# A nanobody against a Vibrio tetratricopeptide repeat protein

Let's begin with the surface our binder covers. It lies on a tetratricopeptide repeat protein from Vibrio and is built mostly from helices, with hydrophobic and aromatic side chains set among polar and charged ones. The binder is a nanobody of 112 residues.

Here is the target, which may be one domain of the full protein: MKRALSNKHQFWALHVVATSKQYIGDYDEATSVFIQSQAFATELYLSFSYQHLGKLYVEQGRLKEAESLFNTALNIRKKYDKPLLKASTLKALEGLNALREHGTRSADEP

And here is the starting nanobody: EVQLVESGGGLVQAGGSLRLSCVASGITISNSMMAWYRQPPGNERDWVATILGDITVYADSVKGRFTVSRDNAKNTLYLQMNSLEPEDTATYYCWDQYNQIWGQGTLVTVSS

Every structure and every effect on binding that we discuss is calculated, and none is measured. Residues are numbered sequentially along each chain, without an antibody numbering scheme.

At the outset, the nanobody's CDR2 residues Thr50, Leu52 and Val57 gather around target Ile35, and framework Trp47 rests on target Ala39. In CDR3, Trp95 meets target Tyr50 and Thr72, while Gln97 and Gln100 supply hydrogen bonds. Each round makes a mutation in the best design so far, which we call the baseline, and is judged against it.

## Round 1: I55V

We start with I55V in CDR2, which is predicted to bind better. The isoleucine touches only target Ser32, whereas the shorter valine also reaches target Asp28 and Thr31. The whole nanobody settles differently: its Met33 gains target Tyr50 and its Leu52 gains target Tyr57, while Trp47 and Trp95 lose their contacts. Removing one carbon may let the loop sit closer. Val55 enters the baseline.

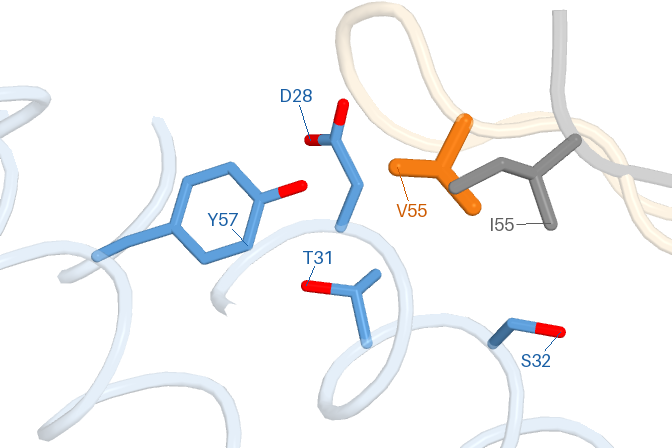
I55V with target Asp28, Thr31, Ser32 and Tyr57 (in the close-ups, the old side chain is gray, the new one orange and target residues blue). In every panel, a dashed line is a polar contact in that particular model; the text follows the consensus of the predictions, so the two can differ.

## Round 2: D54R

Next door, D54R is predicted to stabilize the complex. The aspartate only grazes target Arg62, but the arginine lies against target Asp28 and forms a salt bridge with it. That charge pairing plausibly outweighs the contact lost between binder Met33 and target Ile35. We keep Arg54.

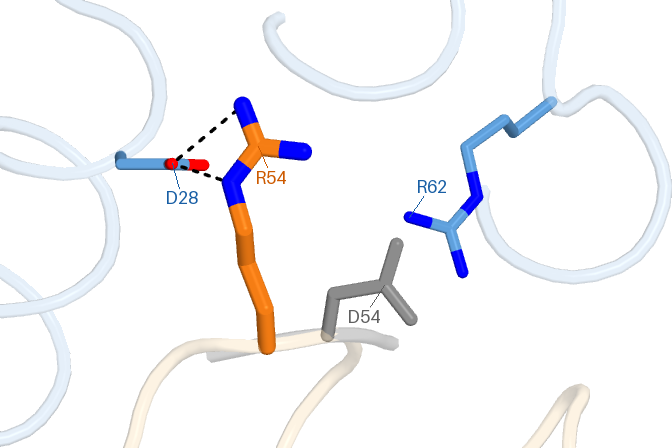
D54R with target Asp28 and Arg62.

## Round 3: V57F

With V57F, also in CDR2, predicted affinity falls sharply. The valine nestles against target Ser32, Ile35 and Gln36. With phenylalanine, the nanobody cannot be placed reliably, so we have no new contacts to read. The ring is probably too large for this spot, and the valine stays.

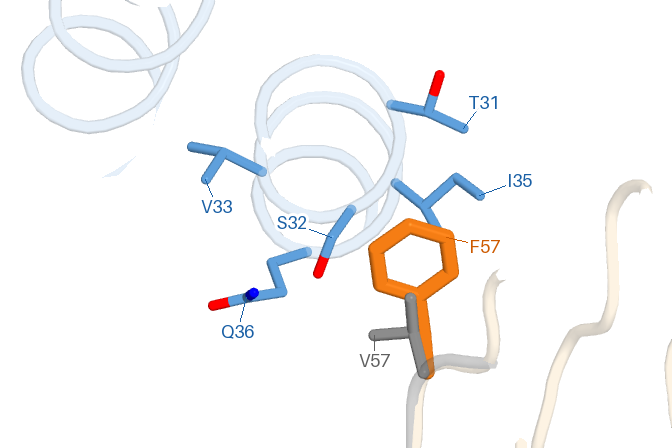
V57F, laid onto the earlier design's pose, with target Thr31, Ser32, Val33, Ile35 and Gln36.

## Round 4: Y98L

Over in CDR3, Y98L is predicted to be neutral. Leucine leans on target Ser68 just as tyrosine does, and binder Met33 regains target Ile35. The aromatic ring seems dispensable here, but with no advantage to the swap, the baseline is unchanged.

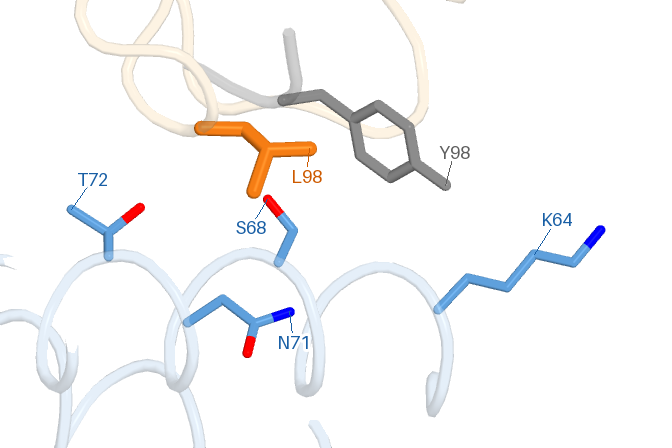
Y98L with target Lys64, Ser68, Asn71 and Thr72.

## Round 5: Y98Q

Y98Q leaves predicted affinity about where it is. Glutamine keeps the contact with target Ser68, and its amide picks up no hydrogen bond. The position apparently tolerates a polar side chain as well as a greasy one. We stay with tyrosine.

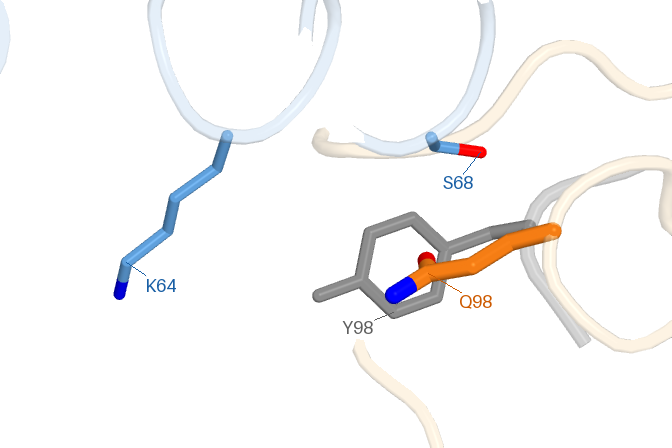
Y98Q with target Lys64 and Ser68.

## Round 6: Y98M

Y98M is predicted to be beneficial. Methionine also rests on target Ser68, so its own contact doesn't explain the gain. Elsewhere, binder Asn31 reaches target Lys64, and binder Leu52 trades target Thr31 and Ile35 for Leu69 and a backbone hydrogen bond to Tyr57. Perhaps a flexible, nonpolar chain permits an adjustment that the other residues do not. Met98 joins the baseline.

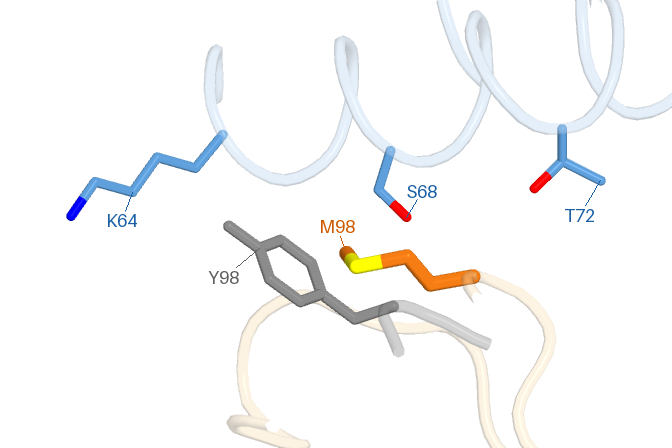
Y98M with target Lys64, Ser68 and Thr72.

## Round 7: V57I

Back in CDR2, V57I is predicted to bind worse. Isoleucine touches the same target residues as valine: Ser32, Ile35 and Gln36. However, binder Leu52 swaps target Leu69 for Ile35, and binder Gln97 loses its contact with target Thr72. Taken with the phenylalanine result, this suggests that even a little extra bulk here disturbs the fit. We retain valine.

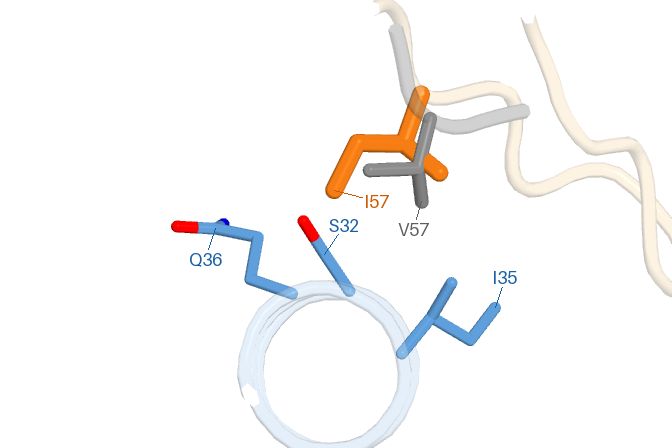
V57I with target Ser32, Ile35 and Gln36.

## Round 8: G53F

G53F, in CDR2, is predicted to be neutral. Glycine scarcely reaches target Tyr57 and Arg62, while the new ring lies against target Tyr57, Glu65 and Leu69. Binder Gln97 also gains a hydrogen bond to target Gln38. In exchange, binder Leu52 loses its hold on target Tyr57, and binder Asn31 leaves target Lys64. Gains and losses seem to cancel, and the baseline keeps glycine.

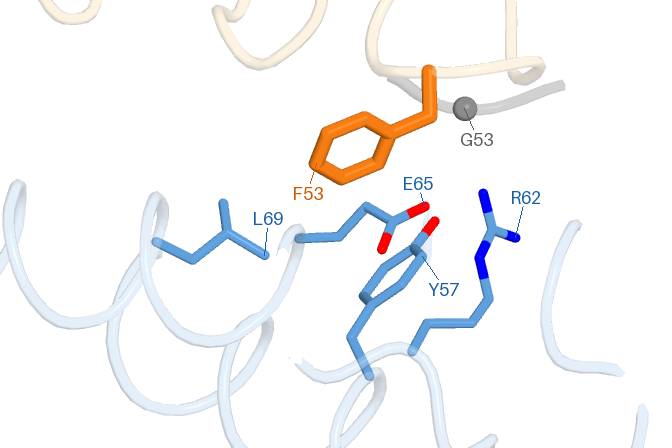
G53F with target Tyr57, Arg62, Glu65 and Leu69.

## Round 9: G53D

G53D is predicted to destabilize the complex severely. The aspartate makes a salt bridge with target Arg62, which glycine only brushes. But binder Leu52 loses its backbone hydrogen bond to target Tyr57, and binder Met33 loses target Tyr50. A carboxylate may be costly so near target Glu65, and it offers none of the ring's packing as compensation. We discard it.

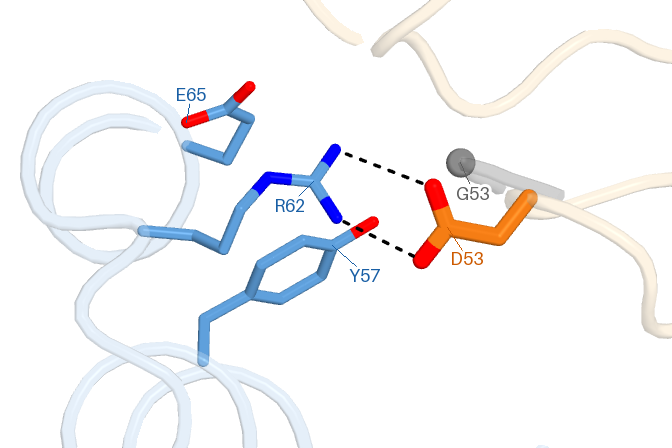
G53D with target Tyr57, Arg62 and Glu65.

## Round 10: S32R

In CDR1, S32R is predicted to be strongly deleterious. The binder's serine sits just within reach of target Ser68, and the arginine finds no lasting partner. Backbone hydrogen bonds are lost too, between binder Leu52 and target Tyr57 and between binder Gln97 and target Ser68. The long, charged side chain seems to disrupt without contributing, so serine remains.

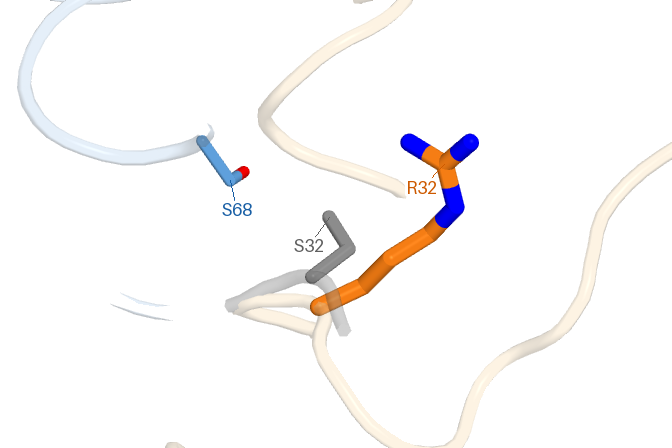
S32R with target Ser68.

## Round 11: R54D

Predicted affinity falls with R54D, which restores the starting residue. Arginine has its salt bridge to target Asp28, though it also sits near the like charge of target Arg62. Aspartate engages neither consistently. This agrees with round 2 and suggests that the attraction is worth the repulsion. Arg54 stays.

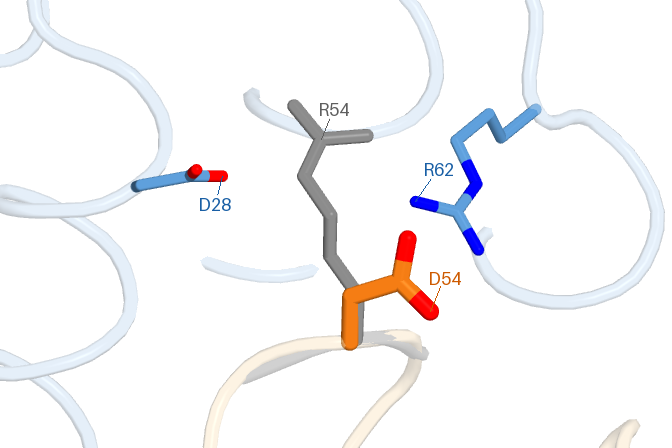
R54D with target Asp28 and Arg62.

## Round 12: T50H

T50H, in CDR2, is predicted to bind much worse. Threonine and histidine both contact target Ile35, so the contacts alone don't account for this. A rigid, polar ring may fit poorly where the compact threonine sits. We leave it out.

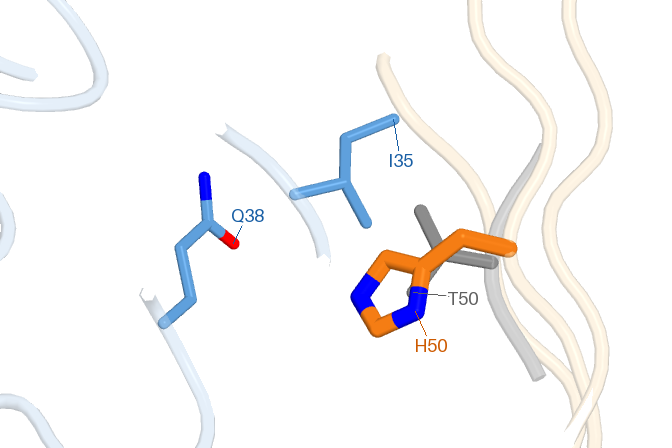
T50H with target Ile35 and Gln38.

## Round 13: M33Q

For M33Q, in CDR1, predicted affinity rises. Methionine lies against target Ile35 and Tyr50. Glutamine gives up that packing and hydrogen-bonds to target Gln38, while binder Leu52 lets go of target Leu69. The two side chains are similar in length, so the likely advantage is an amide that satisfies a polar partner. Gln33 is carried forward.

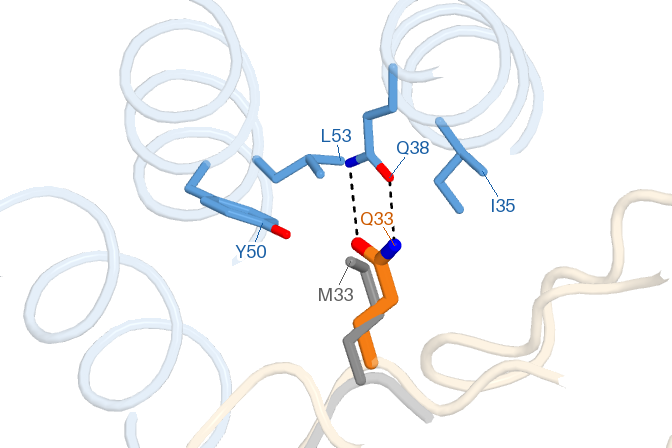
M33Q with target Ile35, Gln38, Tyr50 and Leu53.

## Round 14: G53F

G53F, now made on the baseline containing Gln33, is predicted to stabilize the complex. As before, the ring covers target Tyr57, Glu65 and Leu69, where glycine offers almost nothing. Binder Leu52 again loses target Tyr57, along with Leu53, but this time it gains target Leu69, and binder Gln33 adds a hydrogen bond to target Tyr50.

Notice that only binder position 33 distinguishes this from round 8. The ring's value appears to depend on that glutamine, perhaps through the extra hydrogen bond. We adopt Phe53.

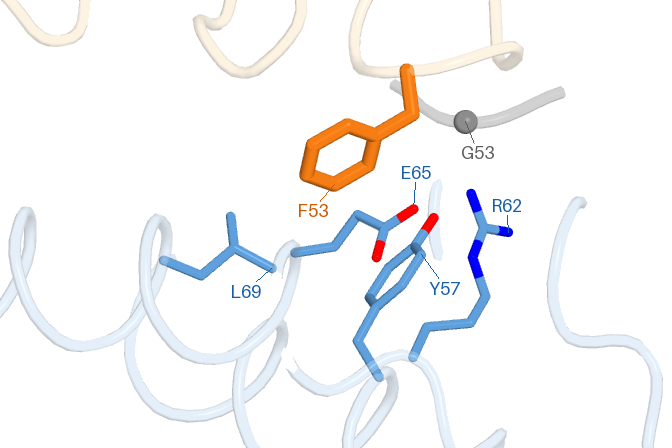
G53F with target Tyr57, Arg62, Glu65 and Leu69.

## Round 15: L52I

L52I, in CDR2, is predicted to be highly deleterious. Leucine spans target Ile35 and Leu69, whereas isoleucine touches Ile35 and Tyr57. Binder Phe53 also loses target Leu69, and hydrogen bonds disappear between binder Gln33 and target Tyr50 and between the backbone of binder Asn31 and target Ser68. These residues are isomers, so the branch point seems to matter. We keep leucine.

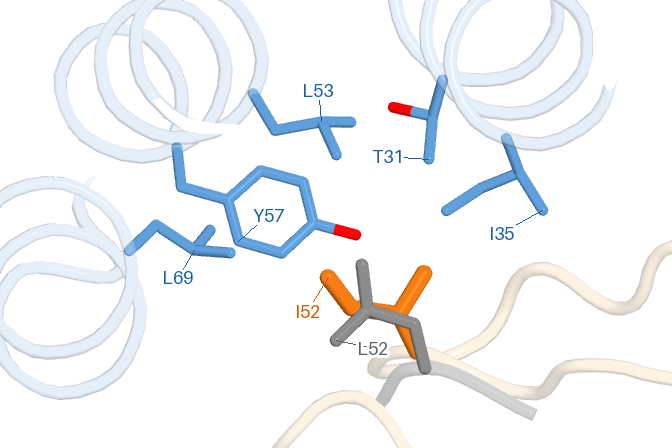
L52I with target Thr31, Ile35, Leu53, Tyr57 and Leu69.

## Round 16: V55M

With V55M, the nanobody is predicted to bind far worse. Methionine retains target Asp28 and Thr31 but loses Ser32, and binder Asn31 loses its backbone hydrogen bond to target Ser68. As with the starting isoleucine, a side chain longer than valine seems to fit less well. The baseline stands.

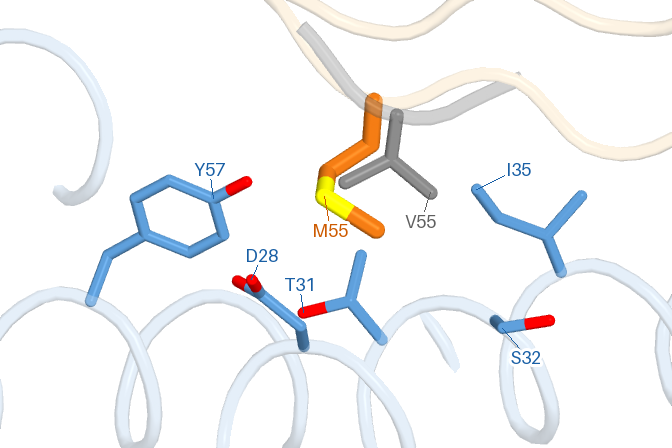
V55M with target Asp28, Thr31, Ser32, Ile35 and Tyr57.

## Round 17: L52V

Predicted affinity falls steeply with L52V. Where leucine bridges target Ile35 and Leu69, valine only skims Thr31, Ile35 and Tyr57. The nanobody moves, with its Asn31 exchanging target Ser68 for Glu65 and its Gln33 losing the hydrogen bond to target Tyr50. Valine branches early, like isoleucine, and probably lacks the reach. It is set aside.

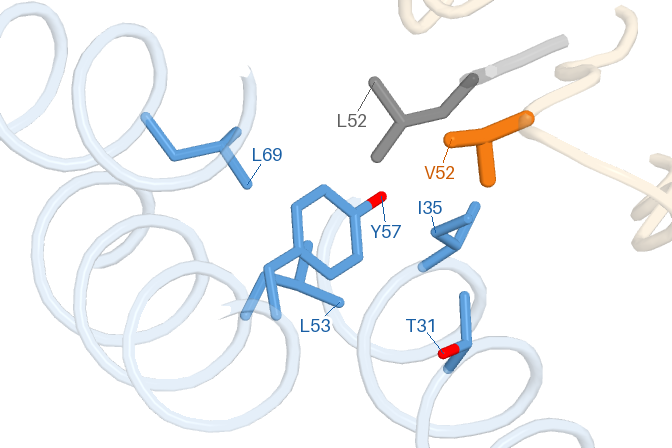
L52V with target Thr31, Ile35, Leu53, Tyr57 and Leu69.

## Round 18: V55A

V55A is predicted to destabilize the complex. Valine's contacts with target Asp28, Thr31 and Ser32 dwindle to a faint touch on Thr31. Alanine appears too small, just as isoleucine and methionine appear too long. We hold on to Val55.

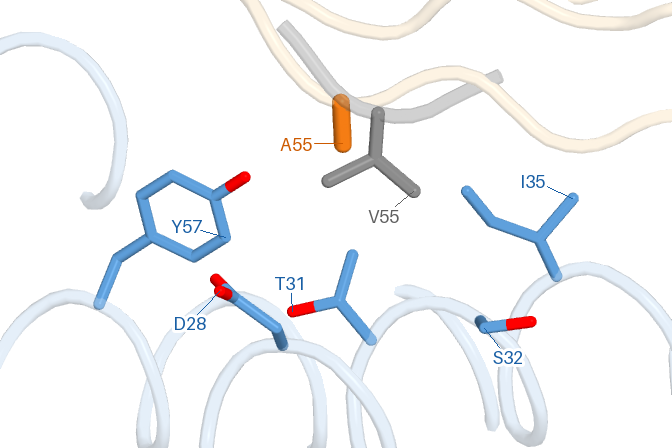
V55A with target Asp28, Thr31, Ser32, Ile35 and Tyr57.

## Round 19: L52T

L52T is predicted to bind much worse. Threonine gives up leucine's span from target Ile35 to Leu69 and only grazes Thr31, Ile35 and Tyr57. The nanobody is displaced, and its Gln33 loses the hydrogen bonds to target Gln38 and Tyr50. Since nonpolar valine fares similarly, shape is a likelier cause than the hydroxyl. Leucine stays.

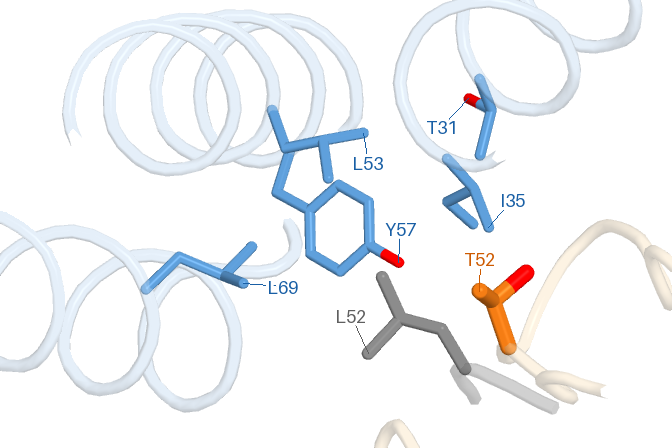
L52T with target Thr31, Ile35, Leu53, Tyr57 and Leu69.

## The resulting design

The best design is the baseline from round 14, carrying M33Q + G53F + D54R + I55V + Y98M. It is predicted to bind far better than the starting nanobody, and its interface is modelled with confidence.

Here is its sequence: EVQLVESGGGLVQAGGSLRLSCVASGITISNSQMAWYRQPPGNERDWVATILFRVTVYADSVKGRFTVSRDNAKNTLYLQMNSLEPEDTATYYCWDQMNQIWGQGTLVTVSS

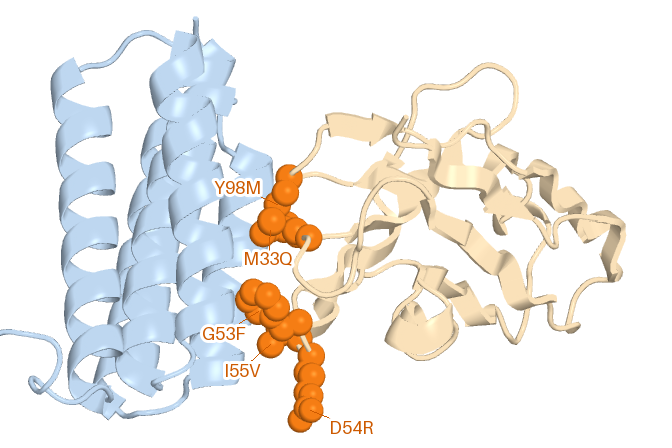
The whole final complex, with the target in pale blue, the binder in pale orange and the side chains that differ from the start as orange spheres.

## What this target wants from a binder

The predictions favor a closely fitted CDR2 over the helices. Binder Thr50, Leu52 and Val57 surround target Ile35, with the leucine extending to target Leu69. Binder Val55 fits against target Asp28, Thr31 and Ser32, and binder Phe53 covers target Tyr57, Glu65 and Leu69.

They also favor amides facing target Gln38 and Tyr50. Binder Gln33 and Gln97 each hydrogen-bond to both, and the benefit of Phe53 appears only with Gln33 present. The backbone of binder Asn31 bonds to target Ser68. At binder position 98, methionine is preferred, and it ends up against target Tyr50 and Thr72. Arginine is favored over aspartate at binder position 54, although its salt bridge to target Asp28 is not among the final model's main contacts.

What the predictions tell us to avoid in the binder is mostly a mismatch in shape: extra bulk at position 57, histidine at 50, early-branching side chains at 52, and anything longer or shorter than valine at 55. They also disfavor arginine at binder position 32 and aspartate at 53, where even a new salt bridge does not make up for a disturbed interface.